The target is RNA 2',3'-cyclic phosphodiesterase from Alicyclobacillus.

Target sequence: MPRLFFGLELPADWKSSLHQVQTSLQARHVHASAWSNPELLHITVLFLGVVEDADQDAIVEAGEQVARLVTPIRLTTGSLGQFSRNKVFWLGLSRNDSDWDKLQALHQAVKGAVLERLPLDLDEKHYRPHITLARKLSTQVDVERLPTPAPLSAVIPDLCLFESTRIDGQLQYPVRARFALSATE

Starting minibinder sequence: MKERREILKELLELLIKMYKEAKKRAKKTKKGSDDHEAIQDIATILLVLIFMVRNMLEREAKQ

This is the structural model for those sequences.
Amino acid sequence: MPRLFFGLELPADWKSSLHQVQTSLQARHVHASAWSNPELLHITVLFLGVVEDADQDAIVEAGEQVARLVTPIRLTTGSLGQFSRNKVFWLGLSRNDSDWDKLQALHQAVKGAVLERLPLDLDEKHYRPHITLARKLSTQVDVERLPTPAPLSAVIPDLCLFESTRIDGQLQYPVRARFALSATE
Amino acid sequence: MKERREILKELLELLIKMYKEAKKRAKKTKKGSDDHEAIQDIATILLVLIFMVRNMLEREAKQ
Repeated sequence: MPRLFFGLELPADWKSSLHQVQTSLQARHVHASAWSNPELLHITVLFLGVVEDADQDAIVEAGEQVARLVTPIRLTTGSLGQFSRNKVFWLGLSRNDSDWDKLQALHQAVKGAVLERLPLDLDEKHYRPHITLARKLSTQVDVERLPTPAPLSAVIPDLCLFESTRIDGQLQYPVRARFALSATE
Repeated sequence: MKERREILKELLELLIKMYKEAKKRAKKTKKGSDDHEAIQDIATILLVLIFMVRNMLEREAKQ
């Protein structure tokens, strides 16, 4: 029974820049015991959790339906932040310089398409898109004192279905399916 | 009297027009302001409605 989530792949040229952001934060004494592998950086759209093998086709159908409704999404990175309860340190998106409405609508559409097909227990919290840089923060961070990283911008062409798994003890996110965001106007 | 499919197409056209107007107004509003964020929220709502109507029309085409 795989663990699955819908998400957005980041452009290949963002990986080195985001790794430099992680290194700079470590040098500024942001202490965490689980820094994200730069190759695994992504933006989650909808976490599904552990999914039964019999339900996977319905999840793929939901992704296909939604991708036909949405055009590619412009994203620009924004400010650093944290989720204090979860001890997660993240890089946010610029609400002003991203297709924020599309990203929020994408989340709602995927959630609706999944729930139309499957009675999954999905998160009801407000969607806060972000790139997780580190987990297991040792202490709360004063993000106001950290420099804002240089913005990265791209148009994201695909919605992806990722599996969260361990291969040879290493966390990996193989892409189960890739859906071109193919709406016209 | 109009058929259901024709009414849905007219609704879609209206929603797209409203969405484009919201995006146009957002460009004229100070970024980061409460007004800009409210307009972005309205644009999100309109886009969700657009997706819903597009899905209804797609289902009509398939039976």

All structures and outcomes here are computed predictions, with no lab measurement behind them.

## Step 1: Positions 19 and 47

In the starting design, our first baseline, binder Tyr19 hydrogen-bonds to target Asp101, and binder Leu47 rests against target Asp101, Lys102 and Ala105. How should Tyr19→Glu + Leu47→Lys rank in predicted binding?

Result: Far below the baseline, with no reliable pose. Glutamate may repel Asp101, but the two mutations' effects cannot be separated.

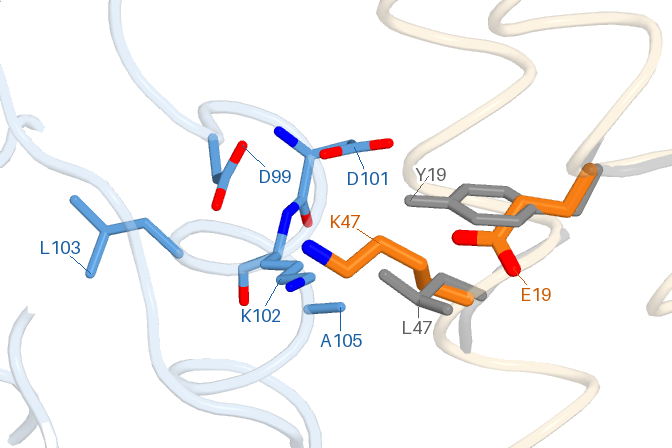
Tyr19→Glu + Leu47→Lys laid onto the baseline pose, with old side chains gray, new ones orange, and target residues, including Asp101, Lys102 and Ala105, blue. Here and below, any dashes link polar atoms that lie close in one sampled model; the discussion ignores those that don't recur across predictions.

## Step 2: Positions 37 and 41

Binder Glu37 makes a backbone hydrogen bond with target Arg95, and binder Asp41 forms a salt bridge with it. Would Glu37→Ser + Asp41→Tyr be an upgrade?

Result: No, a predicted downgrade. Neither new residue holds a steady contact, and binder Gln40 also loses its hydrogen bonds to Arg95. Letting go of this arginine probably explains the drop.

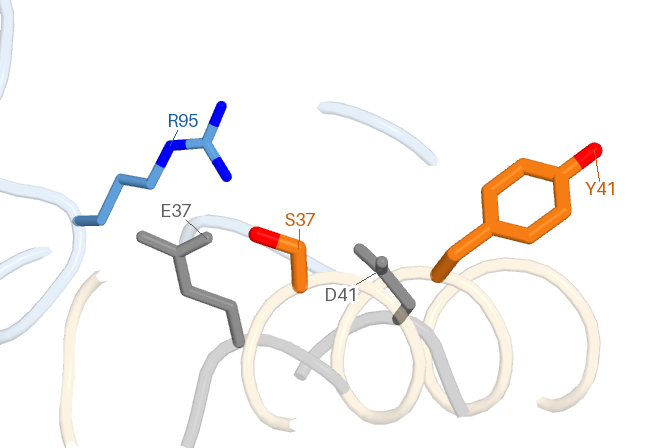
Glu37→Ser + Asp41→Tyr with target Arg95.

## Step 3: Position 47

Binder Leu47, on helix 2, meets the target helix bearing Asp101, Lys102 and Ala105. What should Leu47→Phe do to complex formation?

Result: Complex formation is predicted to be disfavored. The binder's placement becomes uncertain, perhaps because the ring is too bulky here.

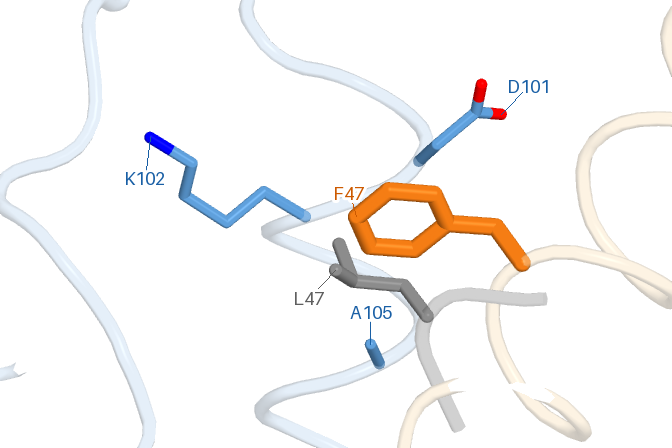
Leu47→Phe with target Asp101, Lys102 and Ala105.

## Step 4: Position 54

Binder Arg54 hydrogen-bonds to the backbone of target Leu69 and Thr184. Would an Arg54→His variant be expected to lose grip?

Result: Yes, its predicted grip loosens greatly, and no dependable pose emerges. Histidine is probably too short to reach those backbone groups.

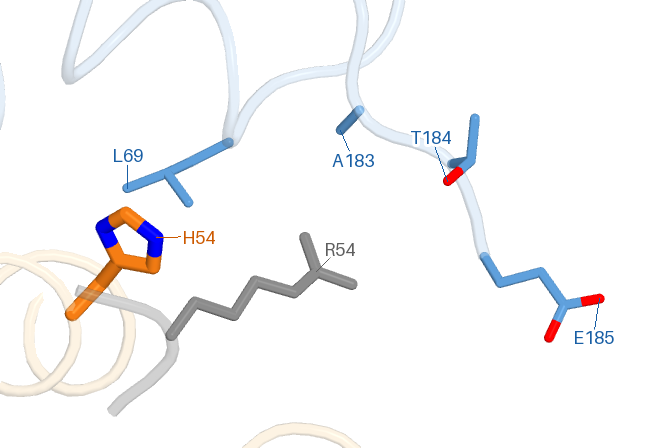
Arg54→His with target Leu69, Ala183 and Thr184.

## Step 5: Position 41

Binder Asp41, within helix 2, pairs with target Arg95. Does Asp41→Pro outperform the baseline?

Result: No, it is predicted to underperform badly, with no clear binding mode. Proline lacks the amide hydrogen a helix relies on, so it may distort the main binding helix.

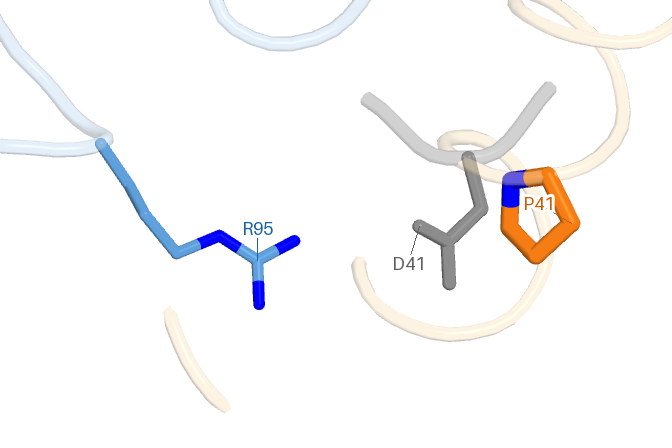
Asp41→Pro with target Arg95.

## Step 6: Positions 44 and 48

Binder Thr44 touches target Asp101, Gln104 and Ala105, and binder Val48 also touches Ala105. Would Thr44→Asn + Val48→Leu hurt the modelled grip?

Result: Yes, binding is predicted to weaken sharply. There is no trustworthy structure to show which mutation is responsible.

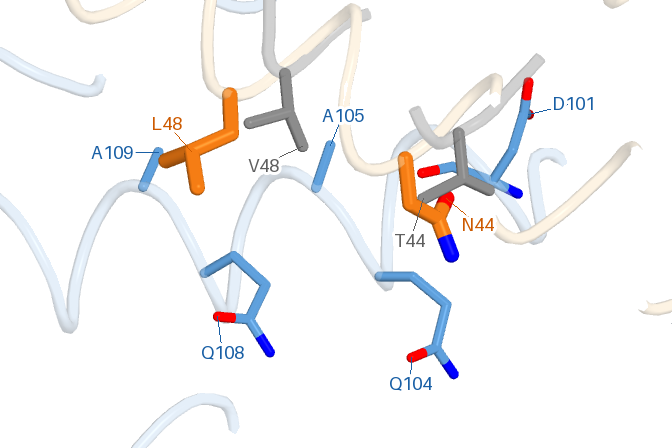
Thr44→Asn + Val48→Leu with target Asp101, Gln104, Ala105 and Gln108.

## Step 7: Position 31

Lys31, in the binder's loop, touches target Asn96 and forms a salt bridge with target Asp97. Where should Lys31→Glu rank?

Result: Above the baseline in predicted binding, so it is carried forward. Glu31 hydrogen-bonds to Asn96. Target Arg95 switches its salt bridge from binder Asp41 to Glu37 and loses a hydrogen bond with binder Gln40. Extra negative charge may suit the surroundings of Arg95.

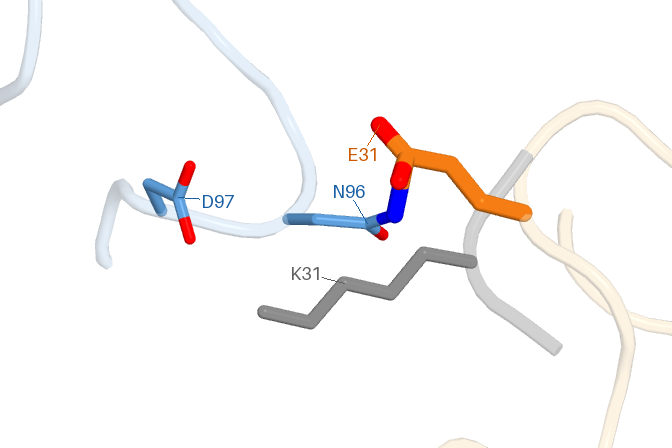
Lys31→Glu with target Asn96 and Asp97.

## Step 8: Position 40

Binder Gln40 now only grazes target Arg95, Trp100 and Asp101. Would swapping in Gln40→Arg be an upgrade?

Result: No, the prediction is a wash, and the baseline stands. Arg40 pairs with Asp101, leans on Trp100 and hydrogen-bonds to the Arg95 backbone. Repulsion from Arg95 may offset this, as may lost links from binder His36 and Arg59 to target Asn96 and Glu116, respectively.

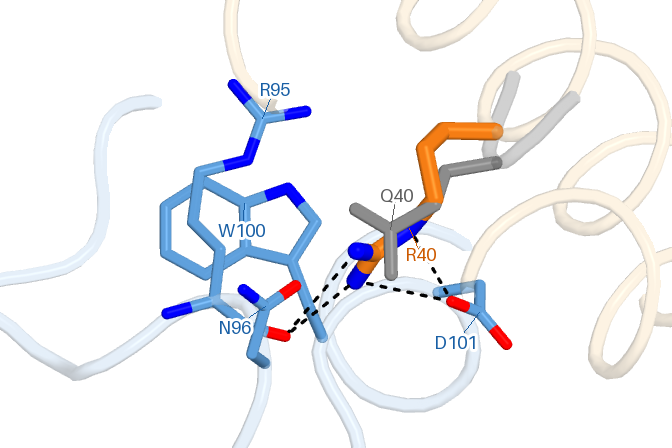
Gln40→Arg with target Arg95, Trp100 and Asp101.

## Step 9: Positions 36 and 54

Binder His36 hydrogen-bonds to target Asn96, and binder Arg54 to the backbone of target Leu69. How should His36→Tyr + Arg54→Gln affect complex formation?

Result: It is predicted to be disfavored. Tyr36 keeps the Asn96 bond, while Gln54 only brushes Leu69. That points to position 54, though neither mutation is tested alone.

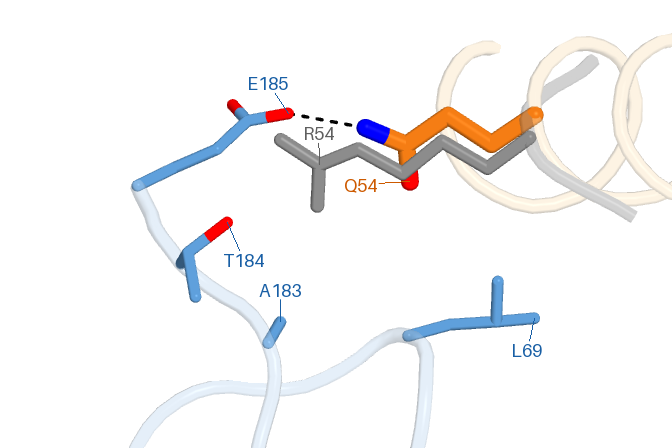
Arg54→Gln with target Leu69, Ala183 and Thr184.

## Step 10: Position 55

Binder Asn55 lies against target Gln65 and Leu69. Would Asn55→His be expected to loosen the grip?

Result: No, the predicted grip stays about the same, and Asn55 remains. His55 touches the same two residues, suggesting some tolerance here.

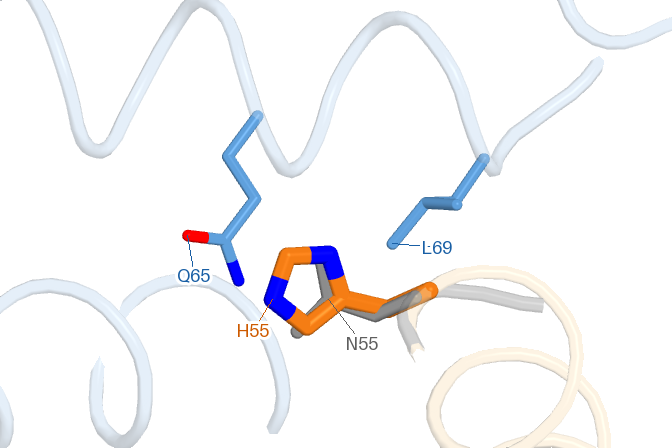
Asn55→His with target Gln65 and Leu69.

## Step 11: Position 58

Binder Glu58, late in helix 2, forms a salt bridge with target Arg68. Is it fair to say that Glu58→Ile outperforms the baseline?

Result: Yes, it is predicted to bind better and becomes the baseline. Ile58 only skims target Arg68 and Leu69, while binder His36 and Arg59 lose polar contacts. The contacts do not explain this gain.

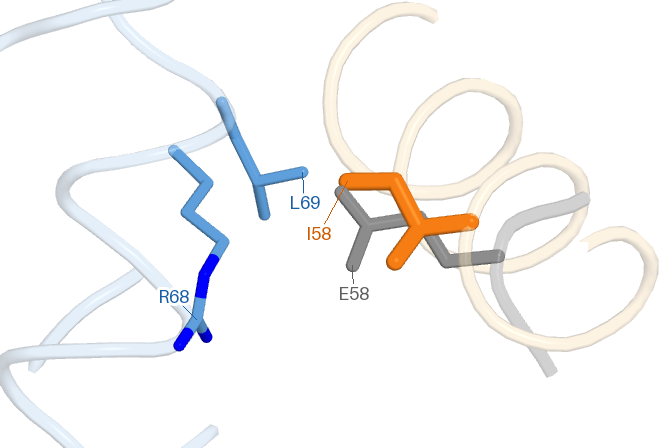
Glu58→Ile with target Arg68 and Leu69.

## Step 12: Position 23

Binder Lys23, on helix 1, forms a salt bridge with target Asp101. Would Lys23→Arg hurt the modelled grip?

Result: Yes, predicted binding weakens. Arg23 leaves Asp101 and sits near target Arg74, apparently trading attraction for repulsion despite keeping the same charge.

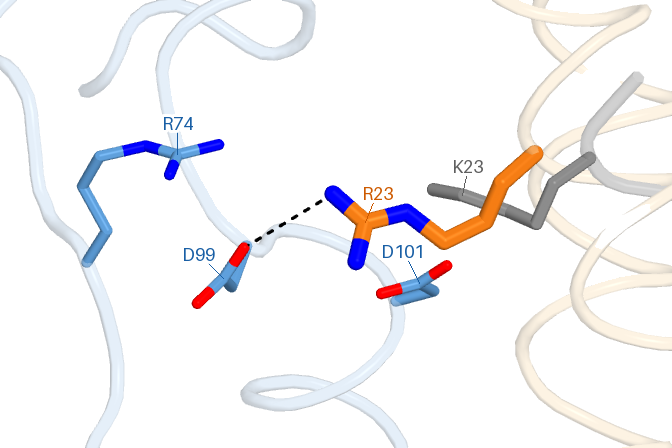
Lys23→Arg with target Arg74, Asp99 and Asp101.

## Step 13: Positions 23 and 55

Binder Lys23 pairs with target Asp101, and binder Asn55 touches target Gln65 and Leu69. How should Lys23→Tyr + Asn55→Gln rank?

Result: Far below the baseline in predicted binding, without a reliable pose. Losing the salt bridge may matter, but Gln55 could contribute too.

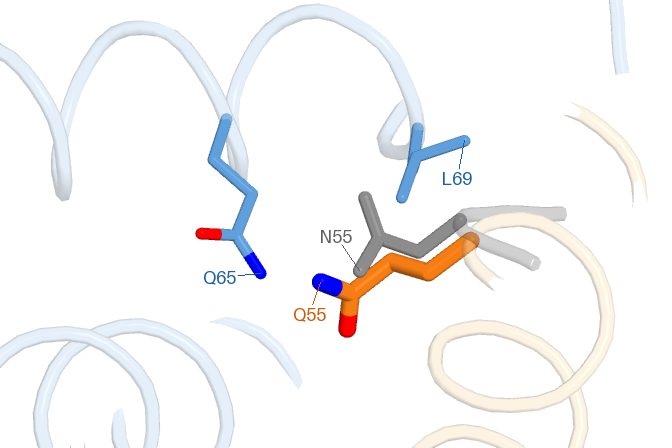
Asn55→Gln with target Gln65 and Leu69.

## Step 14: Position 54

In this baseline, binder Arg54 hydrogen-bonds to the target backbone at both Leu69 and Thr184. Would Arg54→Thr be an upgrade?

Result: No, a large predicted downgrade that leaves the pose uncertain. Threonine can donate a hydrogen bond, but probably cannot span the gap.

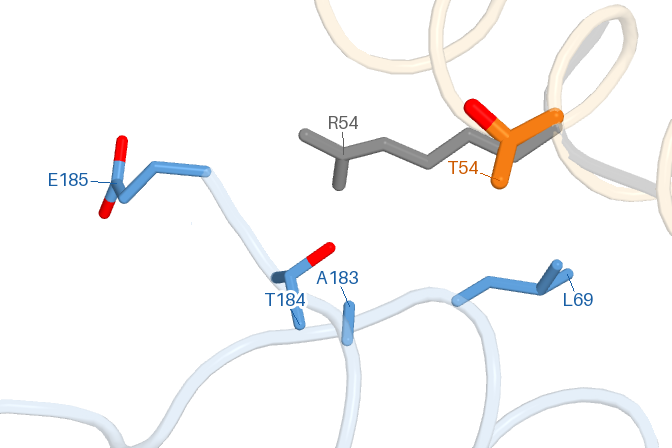
Arg54→Thr laid onto the baseline pose, with target Leu69, Ala183 and Thr184.

## Step 15: Positions 23 and 51

Binder Phe51 nestles against target Leu69, Val70 and Ala105, while binder Lys23 pairs with target Asp101. What should Lys23→Asn + Phe51→Trp do to complex formation?

Result: It is predicted to be strongly disfavored, with no convincing placement. Tryptophan may overfill the hydrophobic patch, the lost charge may matter, or both.

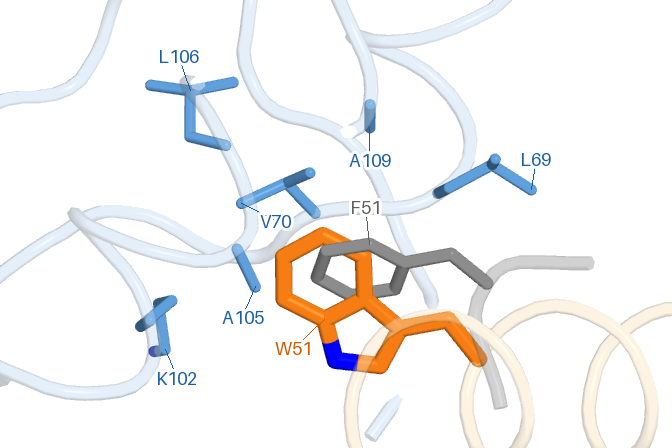
Phe51→Trp with target Leu69, Val70, Ala105 and Ala109.

## Step 16: Positions 40 and 47

Binder Gln40 now has no stable contact, and binder Leu47 touches target Asp101, Lys102 and Ala105. Would Gln40→Arg + Leu47→Asn be expected to lose grip?

Result: No, the predicted grip tightens, and both mutations are kept. Arg40 hydrogen-bonds to target Asn96 and the Arg95 backbone, rests on target Trp100 and pairs with Asp101, which loses its polar bonds to binder Tyr19 and Lys23. Asn47 still touches Lys102 and Ala105, and binder Phe51 reaches target Ala109. Gln40→Arg alone is neutral in step 8, so the pair may cooperate, although the baseline has also changed.

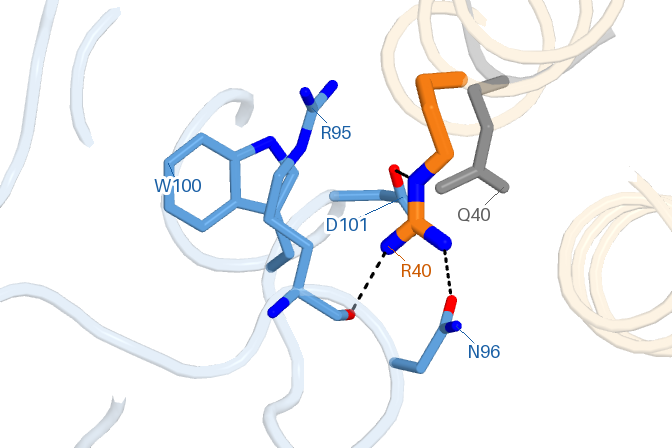
Gln40→Arg with target Arg95, Asn96, Trp100 and Asp101.

## Step 17: Position 48

Binder Val48 touches only Ala105 on the target. Does Val48→Leu outperform the baseline?

Result: Yes, it is predicted to bind better and is kept. Leu48 covers target Ala105, Gln108 and Ala109, so its longer side chain probably fills the space better. This casts suspicion on Thr44→Asn in step 6, though that baseline differs.

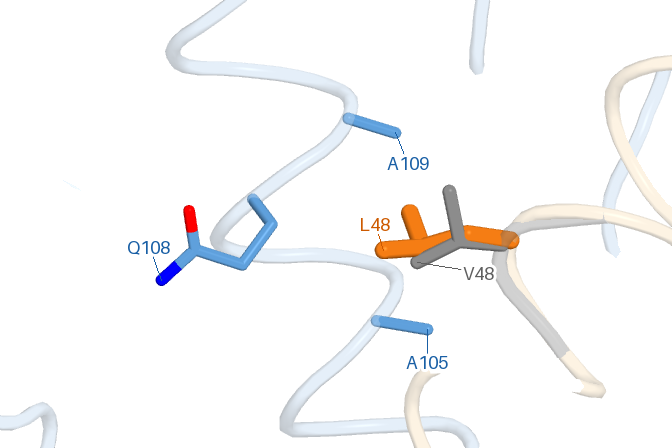
Val48→Leu with target Ala105, Gln108 and Ala109.

## Step 18: Position 54

Binder Arg54 lies along target Leu69 and Ala183, hydrogen-bonding to the Leu69 backbone. Would Arg54→Leu hurt the modelled grip?

Result: Yes, predicted binding weakens greatly, and no credible pose remains. Leucine's side chain cannot hydrogen-bond, which suggests that nonpolar contact alone is insufficient here.

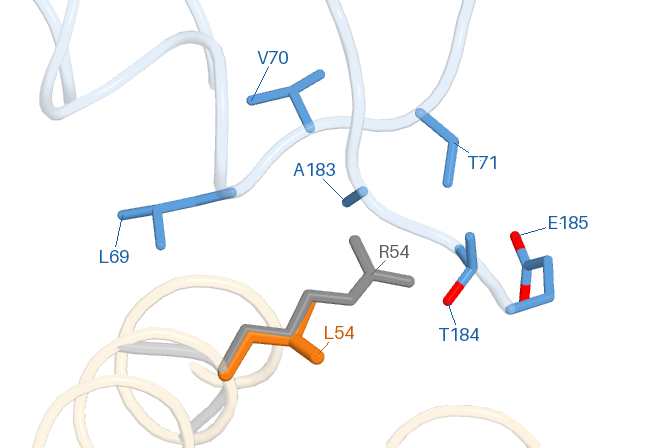
Arg54→Leu laid onto the baseline pose, with target Leu69, Ala183 and Thr184.

## What this target wants

The best design comes from step 17 and carries Lys31→Glu + Gln40→Arg + Leu47→Asn + Val48→Leu + Glu58→Ile. It is predicted to bind far better than the start, with a confidently modelled interface.

Final sequence: MKERREILKELLELLIKMYKEAKKRAKKTKEGSDDHEAIRDIATILNLLIFMVRNMLIREAKQ

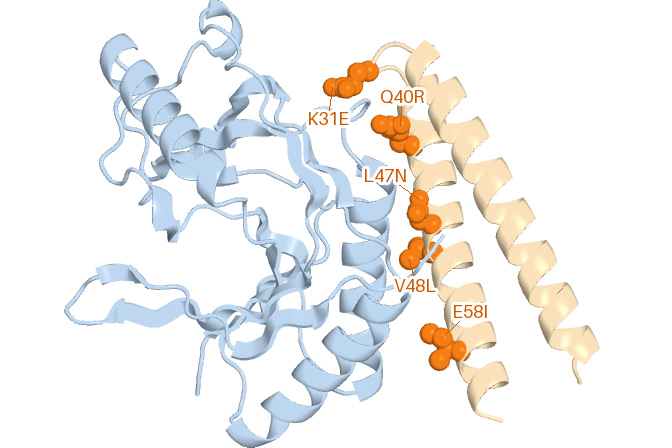
The final complex, with the target pale blue, the binder pale orange and mutated side chains as orange spheres.

The predictions favor an interface carried by binder helix 2, with hydrophobic Leu48 and Phe51 covering target Leu69, Val70, Ala105 and Ala109. At one end, they favor the long hydrogen-bond donor Arg54, which reaches the target backbone at Leu69; every variant replacing it fares worse. At the other, they favor acidic binder residues at 31 and 37 near target Arg95, and a positive partner for target Asp101, first binder Lys23 and finally Arg40 alongside the compact Asn47. Binder position 55 accepts asparagine or histidine, and isoleucine beats glutamate at 58 for unclear reasons.

On the binder, the predictions argue against shortening Arg54, proline at 41, phenylalanine at 47 and arginine at 23. Glu19, Asn44 and Trp51 are also suspect, though each appears only with a second mutation.